The starting design was a 72-residue minibinder, modelled against a rhodanese domain-containing protein from Aspergillus.

Target sequence: MNPFTTPLITPTEYYNATTPNSNSNSNATPTHRRIIPLAAYRPTLHASFTSHHLPNTKFFPLHRLPSLTTPTSPSYFTNIMTALDIHPTDILVIYDAEETGTYHAPRLAFLCQYFGHANVHVLNNFKRWVGMGFPLGSDGLDLDLDGSGAGGIGYIVDASKISHERVISFEEVKEIVTQGGKNKDGNKVMILDARIPGRFRGVENEMDASLRSGHMPGAVNVPLKTLLGEEGVILSGEELRGVLGDAGALGEGEVEGEVEYILTCNSGVTAAALDLALRLVGVKGGRRLYDGSWMELTRRVGDELIEVDTGM

Starting binder: SLDERFEKLLKYIAEESSGKYSFEELLERASKKFGFDKNDSIIQRLVKLRDFAVEAGDKNLAEIIEIFLNMY

Predicted complex (target, then binder):
Amino acid sequence: MNPFTTPLITPTEYYNATTPNSNSNSNATPTHRRIIPLAAYRPTLHASFTSHHLPNTKFFPLHRLPSLTTPTSPSYFTNIMTALDIHPTDILVIYDAEETGTYHAPRLAFLCQYFGHANVHVLNNFKRWVGMGFPLGSDGLDLDLDGSGAGGIGYIVDASKISHERVISFEEVKEIVTQGGKNKDGNKVMILDARIPGRFRGVENEMDASLRSGHMPGAVNVPLKTLLGEEGVILSGEELRGVLGDAGALGEGEVEGEVEYILTCNSGVTAAALDLALRLVGVKGGRRLYDGSWMELTRRVGDELIEVDTGM
Amino acid sequence: SLDERFEKLLKYIAEESSGKYSFEELLERASKKFGFDKNDSIIQRLVKLRDFAVEAGDKNLAEIIEIFLNMY
Repeated sequence: MNPFTTPLITPTEYYNATTPNSNSNSNATPTHRRIIPLAAYRPTLHASFTSHHLPNTKFFPLHRLPSLTTPTSPSYFTNIMTALDIHPTDILVIYDAEETGTYHAPRLAFLCQYFGHANVHVLNNFKRWVGMGFPLGSDGLDLDLDGSGAGGIGYIVDASKISHERVISFEEVKEIVTQGGKNKDGNKVMILDARIPGRFRGVENEMDASLRSGHMPGAVNVPLKTLLGEEGVILSGEELRGVLGDAGALGEGEVEGEVEYILTCNSGVTAAALDLALRLVGVKGGRRLYDGSWMELTRRVGDELIEVDTGM
Repeated sequence: SLDERFEKLLKYIAEESSGKYSFEELLERASKKFGFDKNDSIIQRLVKLRDFAVEAGDKNLAEIIEIFLNMY
């Protein structure tokens, strides 16, 4: 049984589900699947997680799985989940380092779902958890992925459950852009781009200054920040519909299911926050993440497929 | 205030860089190199710090600043 009913859960919901003293005095003991607090870890966040983490956290090394769609990605995911002693039936509650608010957790949630993990939730958020005074872990960071061969069953990615329909290739993105924002069925496509406005507009350099900034023709800028409220929490579905509507991101015909959404950013990380936002809004059309994002596109297309704003 | 948030972010960034640069060192070097204006937004200040990190070849520092650029 999974006590969580929504993709996004509050600190109070997580606390109530994981703390025995918060349970009622029921004589019946319900059987829960394991609840795994899963941190979206990168080496650059090591000091932050050493200082603060949820009790009994497992740390997913995102830097070891930078791409979803390469042929080796399923085996890398399998090896990481096996090393962390995570089982396919476990309930994942995924969260970010305190200082980042919400940044990597949607990406980790997306990739777990992409590889077919059933019970995936995002804590909204660990910064709020800390600020509310809930318990923090004093256990060390378990980053040893080489020596954790338990005697149990290794994690298995069921190839038939990989959600290939949730991602889009460079070749198809390029085709859609050259067809004026229509897919092969002639339906409208909304390309949503989570990058910071200066890079989207072409007036600020990319991290590698030799690469062109700008945006795909017809793309709509929905910077990550606009999806977030106080303390970096993800906004409610109702609030997100307002934000996305005001940005022109939802597209005419969305309520009829006549819009397909393509989600992009620099490298596929913050685009996963757009995917989560559209899910919380309950959009009717399909949603696909362009994993290669701007870093791939700007290297592979000519200037005719890059727009910039030349405002004063 | 924005200045207080910026200084808190600088201290965090210094800690995440594994102590390679102190908070005051980051501020001084970026200020000399790129000239912080008192009217610079948090984004403008973070861009200047990112450029410092890239020029110094510090990939971890640049990555942390990139994360914070997306938050402001």

The binder leaned mostly on its fourth helix. Its I67 nestled against the target's T100, Y103 and H104, while I64, F68, N70 and M71 rested on target T44, E99, Y103 and T100, respectively. Binder E63 and E66 formed salt bridges with target R42 and R199. From the flanks, helix 3 reached target M207, and helix 1 reached target S48 and E99. Every structure and effect on binding here is a computational prediction, not a measurement.

Step 1 substituted M to I at position 71, which was predicted to strengthen binding. The variant became the parent, the best design so far and the base for further substitutions. Both side chains sat on target T100 at the end of helix 4, and binder E16 gained a contact with target A47. Branched and less flexible than methionine, isoleucine may lose less freedom when it settles into place.

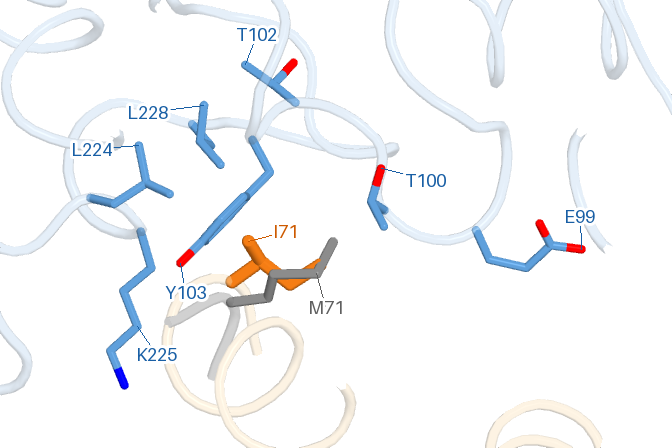
M to I at position 71 near target T100, Y103 and L228, with the old side chain gray, the new one orange and target residues blue. The close-ups each come from a single predicted structure, whose polar contacts are dashed; the description keeps to bonds found in a majority of the models.

Step 2 combined R to E at position 50 with I to N at position 64. The modelled grip loosened sharply, and the parent stayed. In the parent, R50 on helix 3 bridged to target E204 despite the nearby positive charge of target R199, and I64 lay against target T44. The variant could not be placed reliably, so repulsion from E204 and lost nonpolar packing are only plausible explanations.

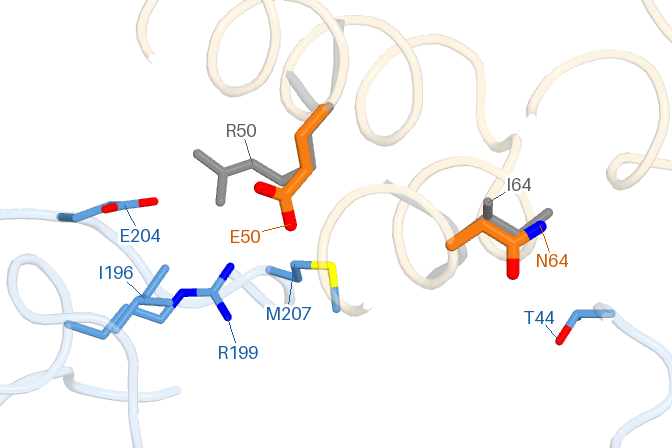
R to E at position 50 and I to N at position 64, overlaid on the parent's pose near target T44, R199 and E204.

Step 3 tried Y to E at position 12 and A to F at position 62. The computed call was neutral, and neither was kept. On helix 1, E12 still touched target E99 but no longer S48, while F62 met target M207 as alanine had. Binder E16 and E66 lost their packing against target A47 and M207. Either both positions were tolerant or their effects cancelled.

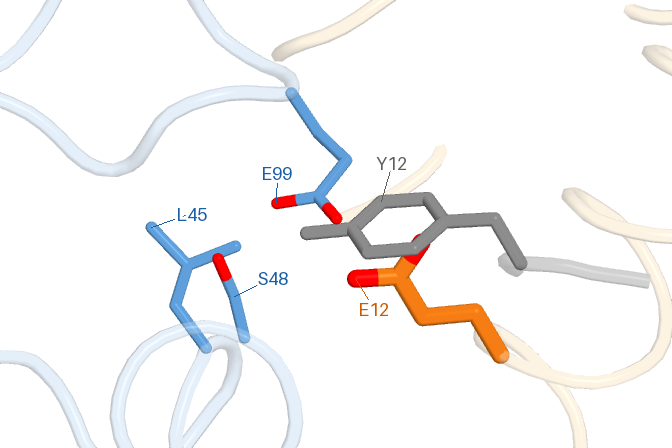
Y to E at position 12, beside target L45, S48 and E99.

Step 4 changed R to L at position 50 and N to D at position 70. Predicted affinity fell far below that of the parent, which was retained. N70 had rested on target Y103 and shared a backbone hydrogen bond with target K225. Leucine cannot replace R50's salt bridge, and aspartate adds a charge that may be costly to bury, but with no trustworthy pose the cause remained open.

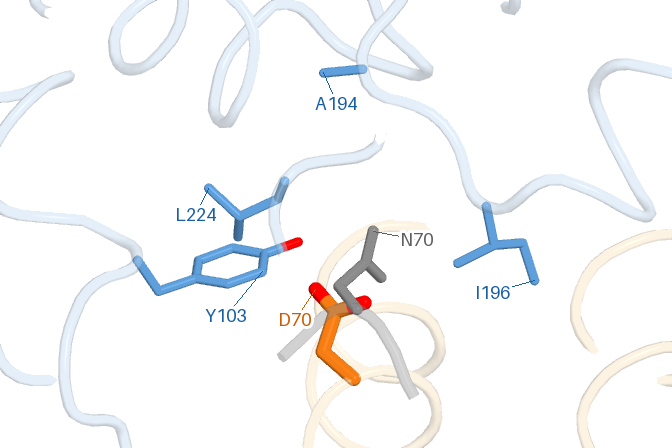
N to D at position 70, among target Y103, A194, I196 and L224.

Step 5 paired V to W at position 54 with Y to E at position 72. The result was a large predicted loss, and both were dropped. V54 had packed against target M207, while the terminal Y72 only grazed target K225. No dependable bound arrangement emerged. Tryptophan may have been too bulky, or the new charge unwelcome.

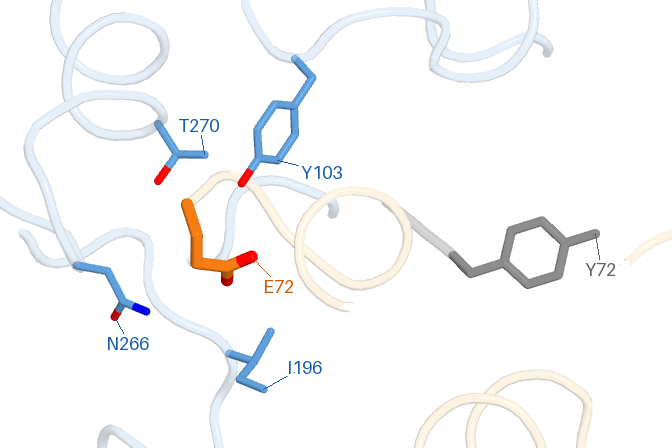
Y to E at position 72, overlaid on the parent's pose near target Y103, I196, N266 and T270.

Step 6 substituted E to Q at position 16 and V to K at position 47. Together they strengthened predicted binding, giving a new parent. V47 on helix 3 had made no consistent contact, but the longer, positive lysine formed a salt bridge with target E204. Q16 merely brushed the target from T44 to S48, giving up E16's hydrogen bond to the S48 backbone, and binder E63 gained a hydrogen bond to target T44. The new bridge is an appealing explanation, though neither substitution was tested alone.

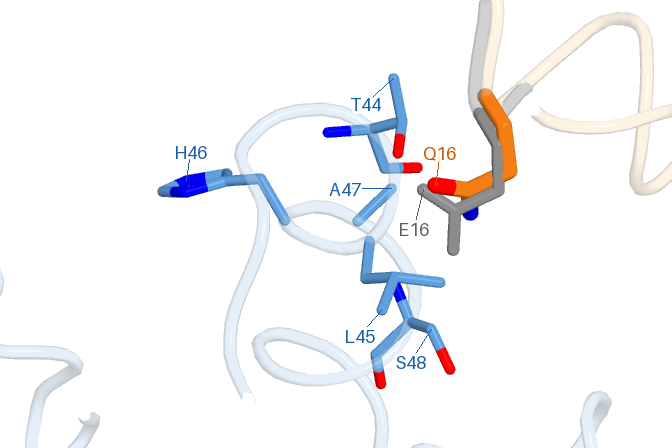
E to Q at position 16, alongside target T44 through S48.

Step 7 changed I to F at position 71. The computed grip loosened greatly, so isoleucine stayed. The ring kept target T100 and also reached L228 and G232, yet the hydrogen bonds from binder E63 to target T44 and binder N70 to target K225 disappeared. The extra bulk may have nudged helix 4 out of its seat.

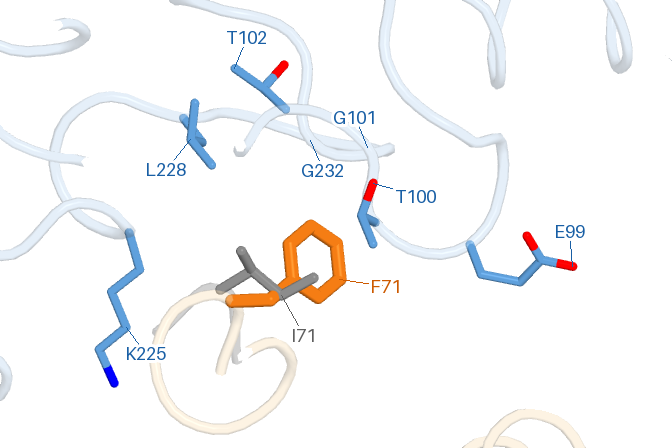
I to F at position 71, with target T100, K225, L228 and G232.

Step 8 tried R to N at position 50 and E to Q at position 63. The prediction was strongly unfavorable, and the parent stood. Both substitutions removed a charge used in a salt bridge, R50's with target E204 and E63's with target R42. Amides can hydrogen bond but cannot form ion pairs, which may be why the variant found no convincing placement.

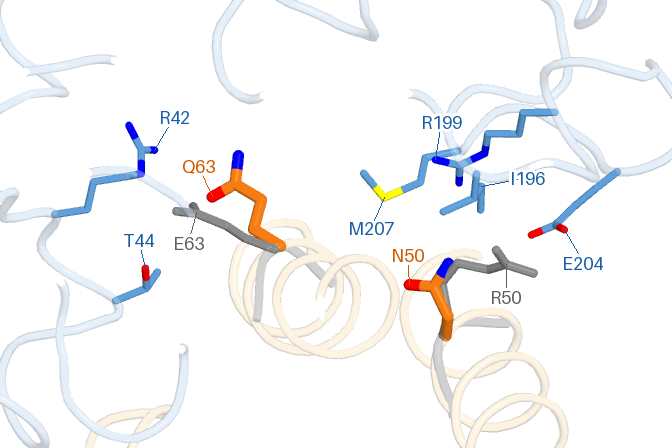
E to Q at position 63 and R to N at position 50, overlaid on the parent's pose near target R42, T44, R199 and E204.

Step 9 combined A to I at position 62 with E to D at position 63. Against the parent, this lowered expected affinity, and it was set aside. I62 pressed on target M207, which alanine had only skimmed. D63 kept the bridge to target R42 but, one carbon shorter, lost both packing and hydrogen bonding with target T44. Binder V54 also left M207, and binder N70 lost its backbone bond to target K225.

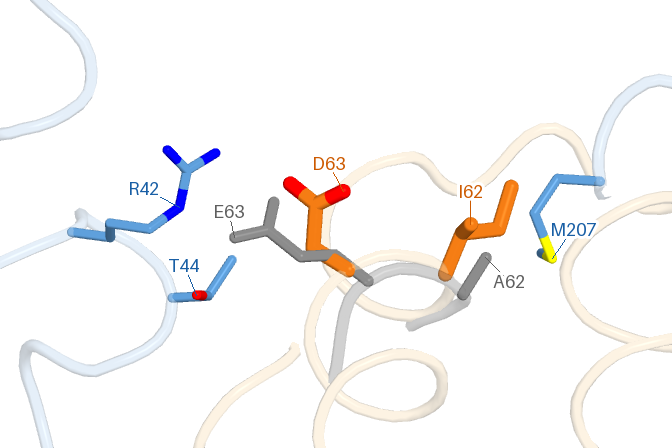
E to D at position 63 and A to I at position 62, with target R42, T44 and M207.

Step 10 changed F to E at position 68. Modelled binding suffered a large loss, so the parent remained. The ring on helix 4 had lain against target E99, whereas glutamate hardly reached it. Binder E63 lost hold of target T44, and binder Y12 of target S48. Replacing a broad nonpolar surface with an acid beside another acid probably unsettled the wider interface.

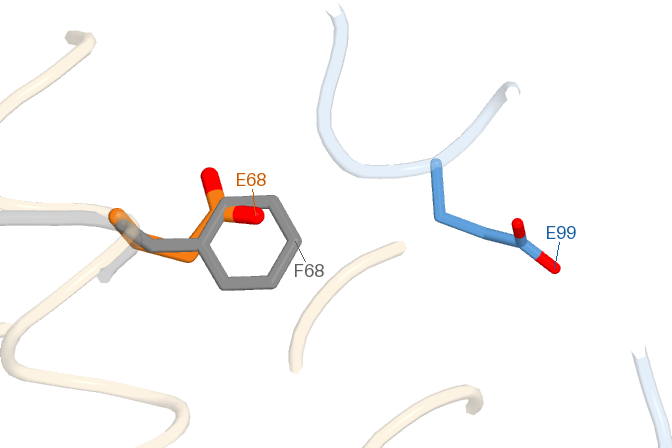
F to E at position 68, next to target E99.

Step 11 substituted V to L at position 54 and I to F at position 67. The pair was predicted to weaken binding and was not kept. L54 still met target M207, and F67 retained target T100, Y103 and H104 while adding L45. The contacts do not explain the decline, although larger side chains could have strained the fit.

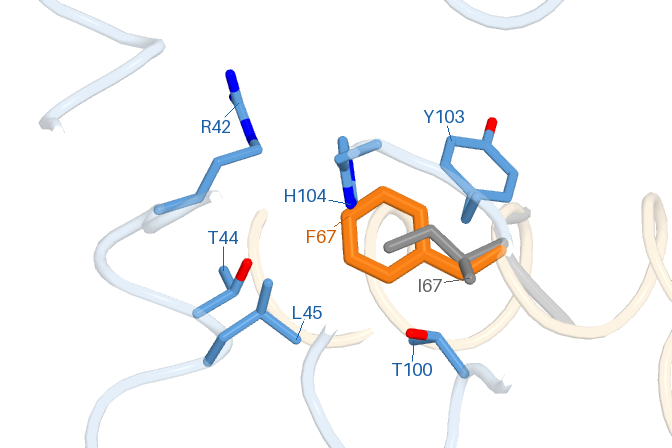
I to F at position 67, among target L45, T100, Y103 and H104.

Step 12 paired Y to R at position 12 with K to F at position 47. The predicted grip neither tightened nor loosened appreciably, leaving the parent in place. R12 bridged to target E99 and hydrogen bonded to its backbone, but approached the positive target K127. F47 traded a salt bridge for packing across target I196, R199 and E204. Binder R50 swapped its E204 bridge for contact with target M207, while binder V54 and F68 lost packing. Gains and losses may have balanced.

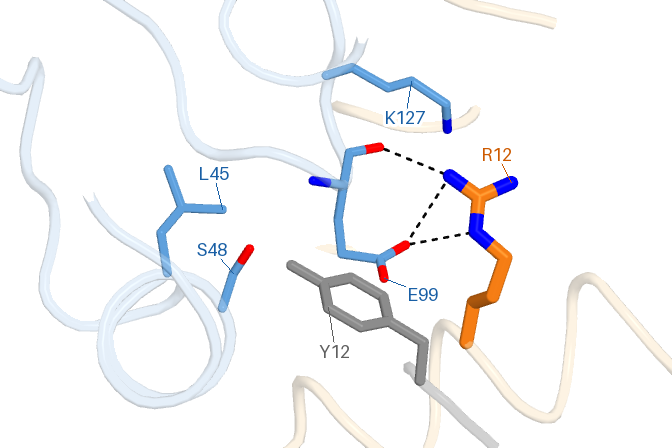
Y to R at position 12, with target L45, S48, E99 and K127.

Step 13 tried A to I at position 62 alone. The computed call was neutral, and alanine stayed. I62 again took up contact with target M207 as binder V54 lost it, and binder E63 gained packing on target R42. Since step 9 had the same parent, its loss likely came from shortening E63, at least in the presence of I62.

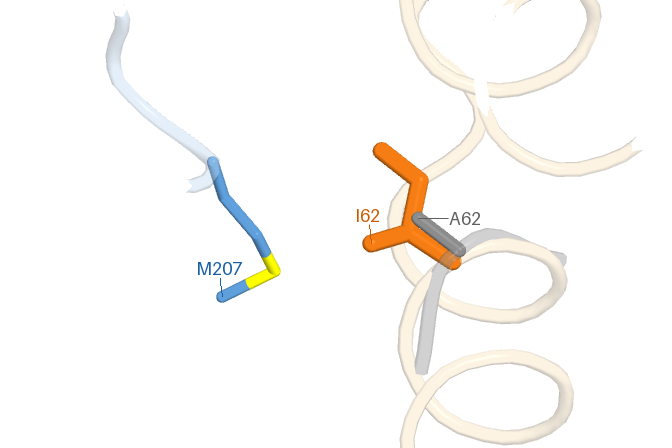
A to I at position 62, beside target M207.

Step 14 changed Q to Y at position 16 and I to M at position 71. Predicted affinity dropped below the parent's, and both were discarded. Y16 lay against target A47, S48 and E99, and M71 against target T100 and G101, but binder Y12 lost target S48 and binder V54 lost target M207. Undoing step 1 could account for the drop, though the tyrosine may also have crowded Y12.

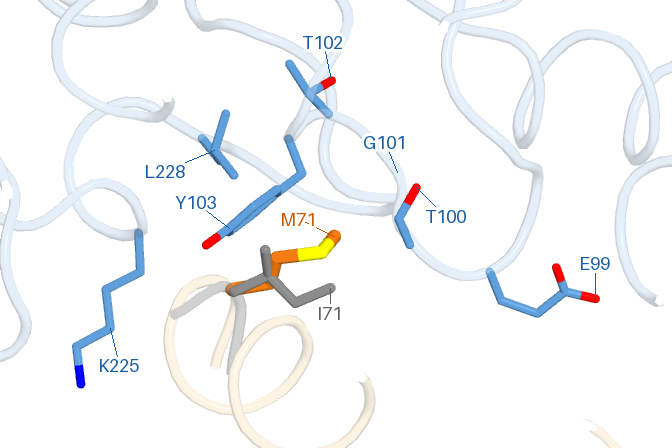
I to M at position 71, near target T100, G101, Y103 and L228.

Step 15 combined Y to F at position 12 with K to R at position 47. The result was a predicted gain over the parent, and both were kept. F12 retained target S48 and E99 and added L45, a natural partner for a ring without a hydroxyl. R47 preserved the bridge to target E204. Binder Q16 gained a hydrogen bond to the backbone of target A47, and binder R50 and N70 picked up target M207 and I196. Either substitution could have driven the improvement.

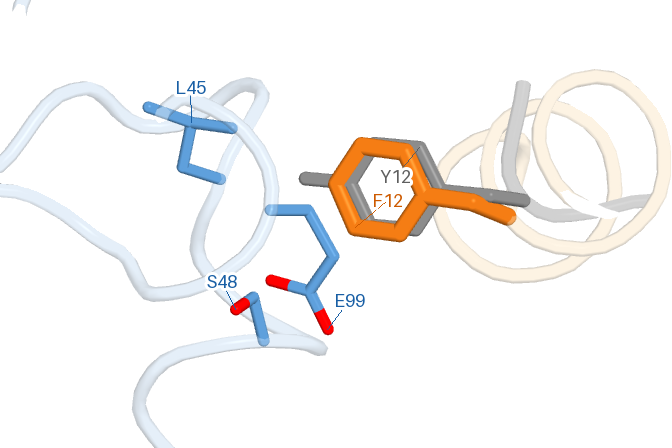
Y to F at position 12, with target L45, S48 and E99.

That variant was the best overall, carrying F12, Q16, R47 and I71. It ranked far above the start, with a confidently predicted interface.

Final binder: SLDERFEKLLKFIAEQSSGKYSFEELLERASKKFGFDKNDSIIQRLRKLRDFAVEAGDKNLAEIIEIFLNIY

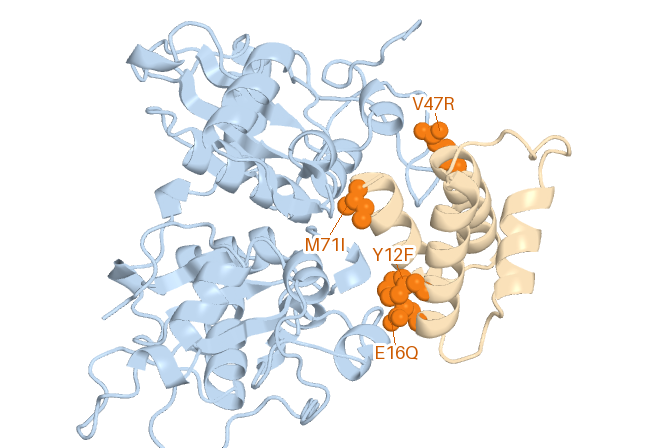
The final complex, with the target pale blue, the binder pale orange and side chains that differ from the start as orange spheres.

Against this target, the predictions favor a helix 4 with closely fitted nonpolar side chains: isoleucine at 67 against target T100, Y103 and H104, phenylalanine at 68 over target E99 and T100, and isoleucine at 71 on T100. Around that core they favor complementary charges. Binder E63 has the length to engage both target R42 and T44, binder E66 pairs with target R199, and positive residues at 47 and 50 face target E204. On helix 1, the best design set F12 against target L45 and Q16 against the backbone of target A47 and S48. Position 62 appeared tolerant of larger nonpolar residues.

The predictions argue most directly against glutamate at 68 and phenylalanine at 71. Replacing R50, shortening or neutralizing E63, and enlarging 54 or 67 also look risky, as do asparagine at 64 and acids at 70 or 72, though all of these came in paired substitutions. Touching more of the target did not reliably improve predicted binding, so added bulk is worth weighing against the contacts it might displace.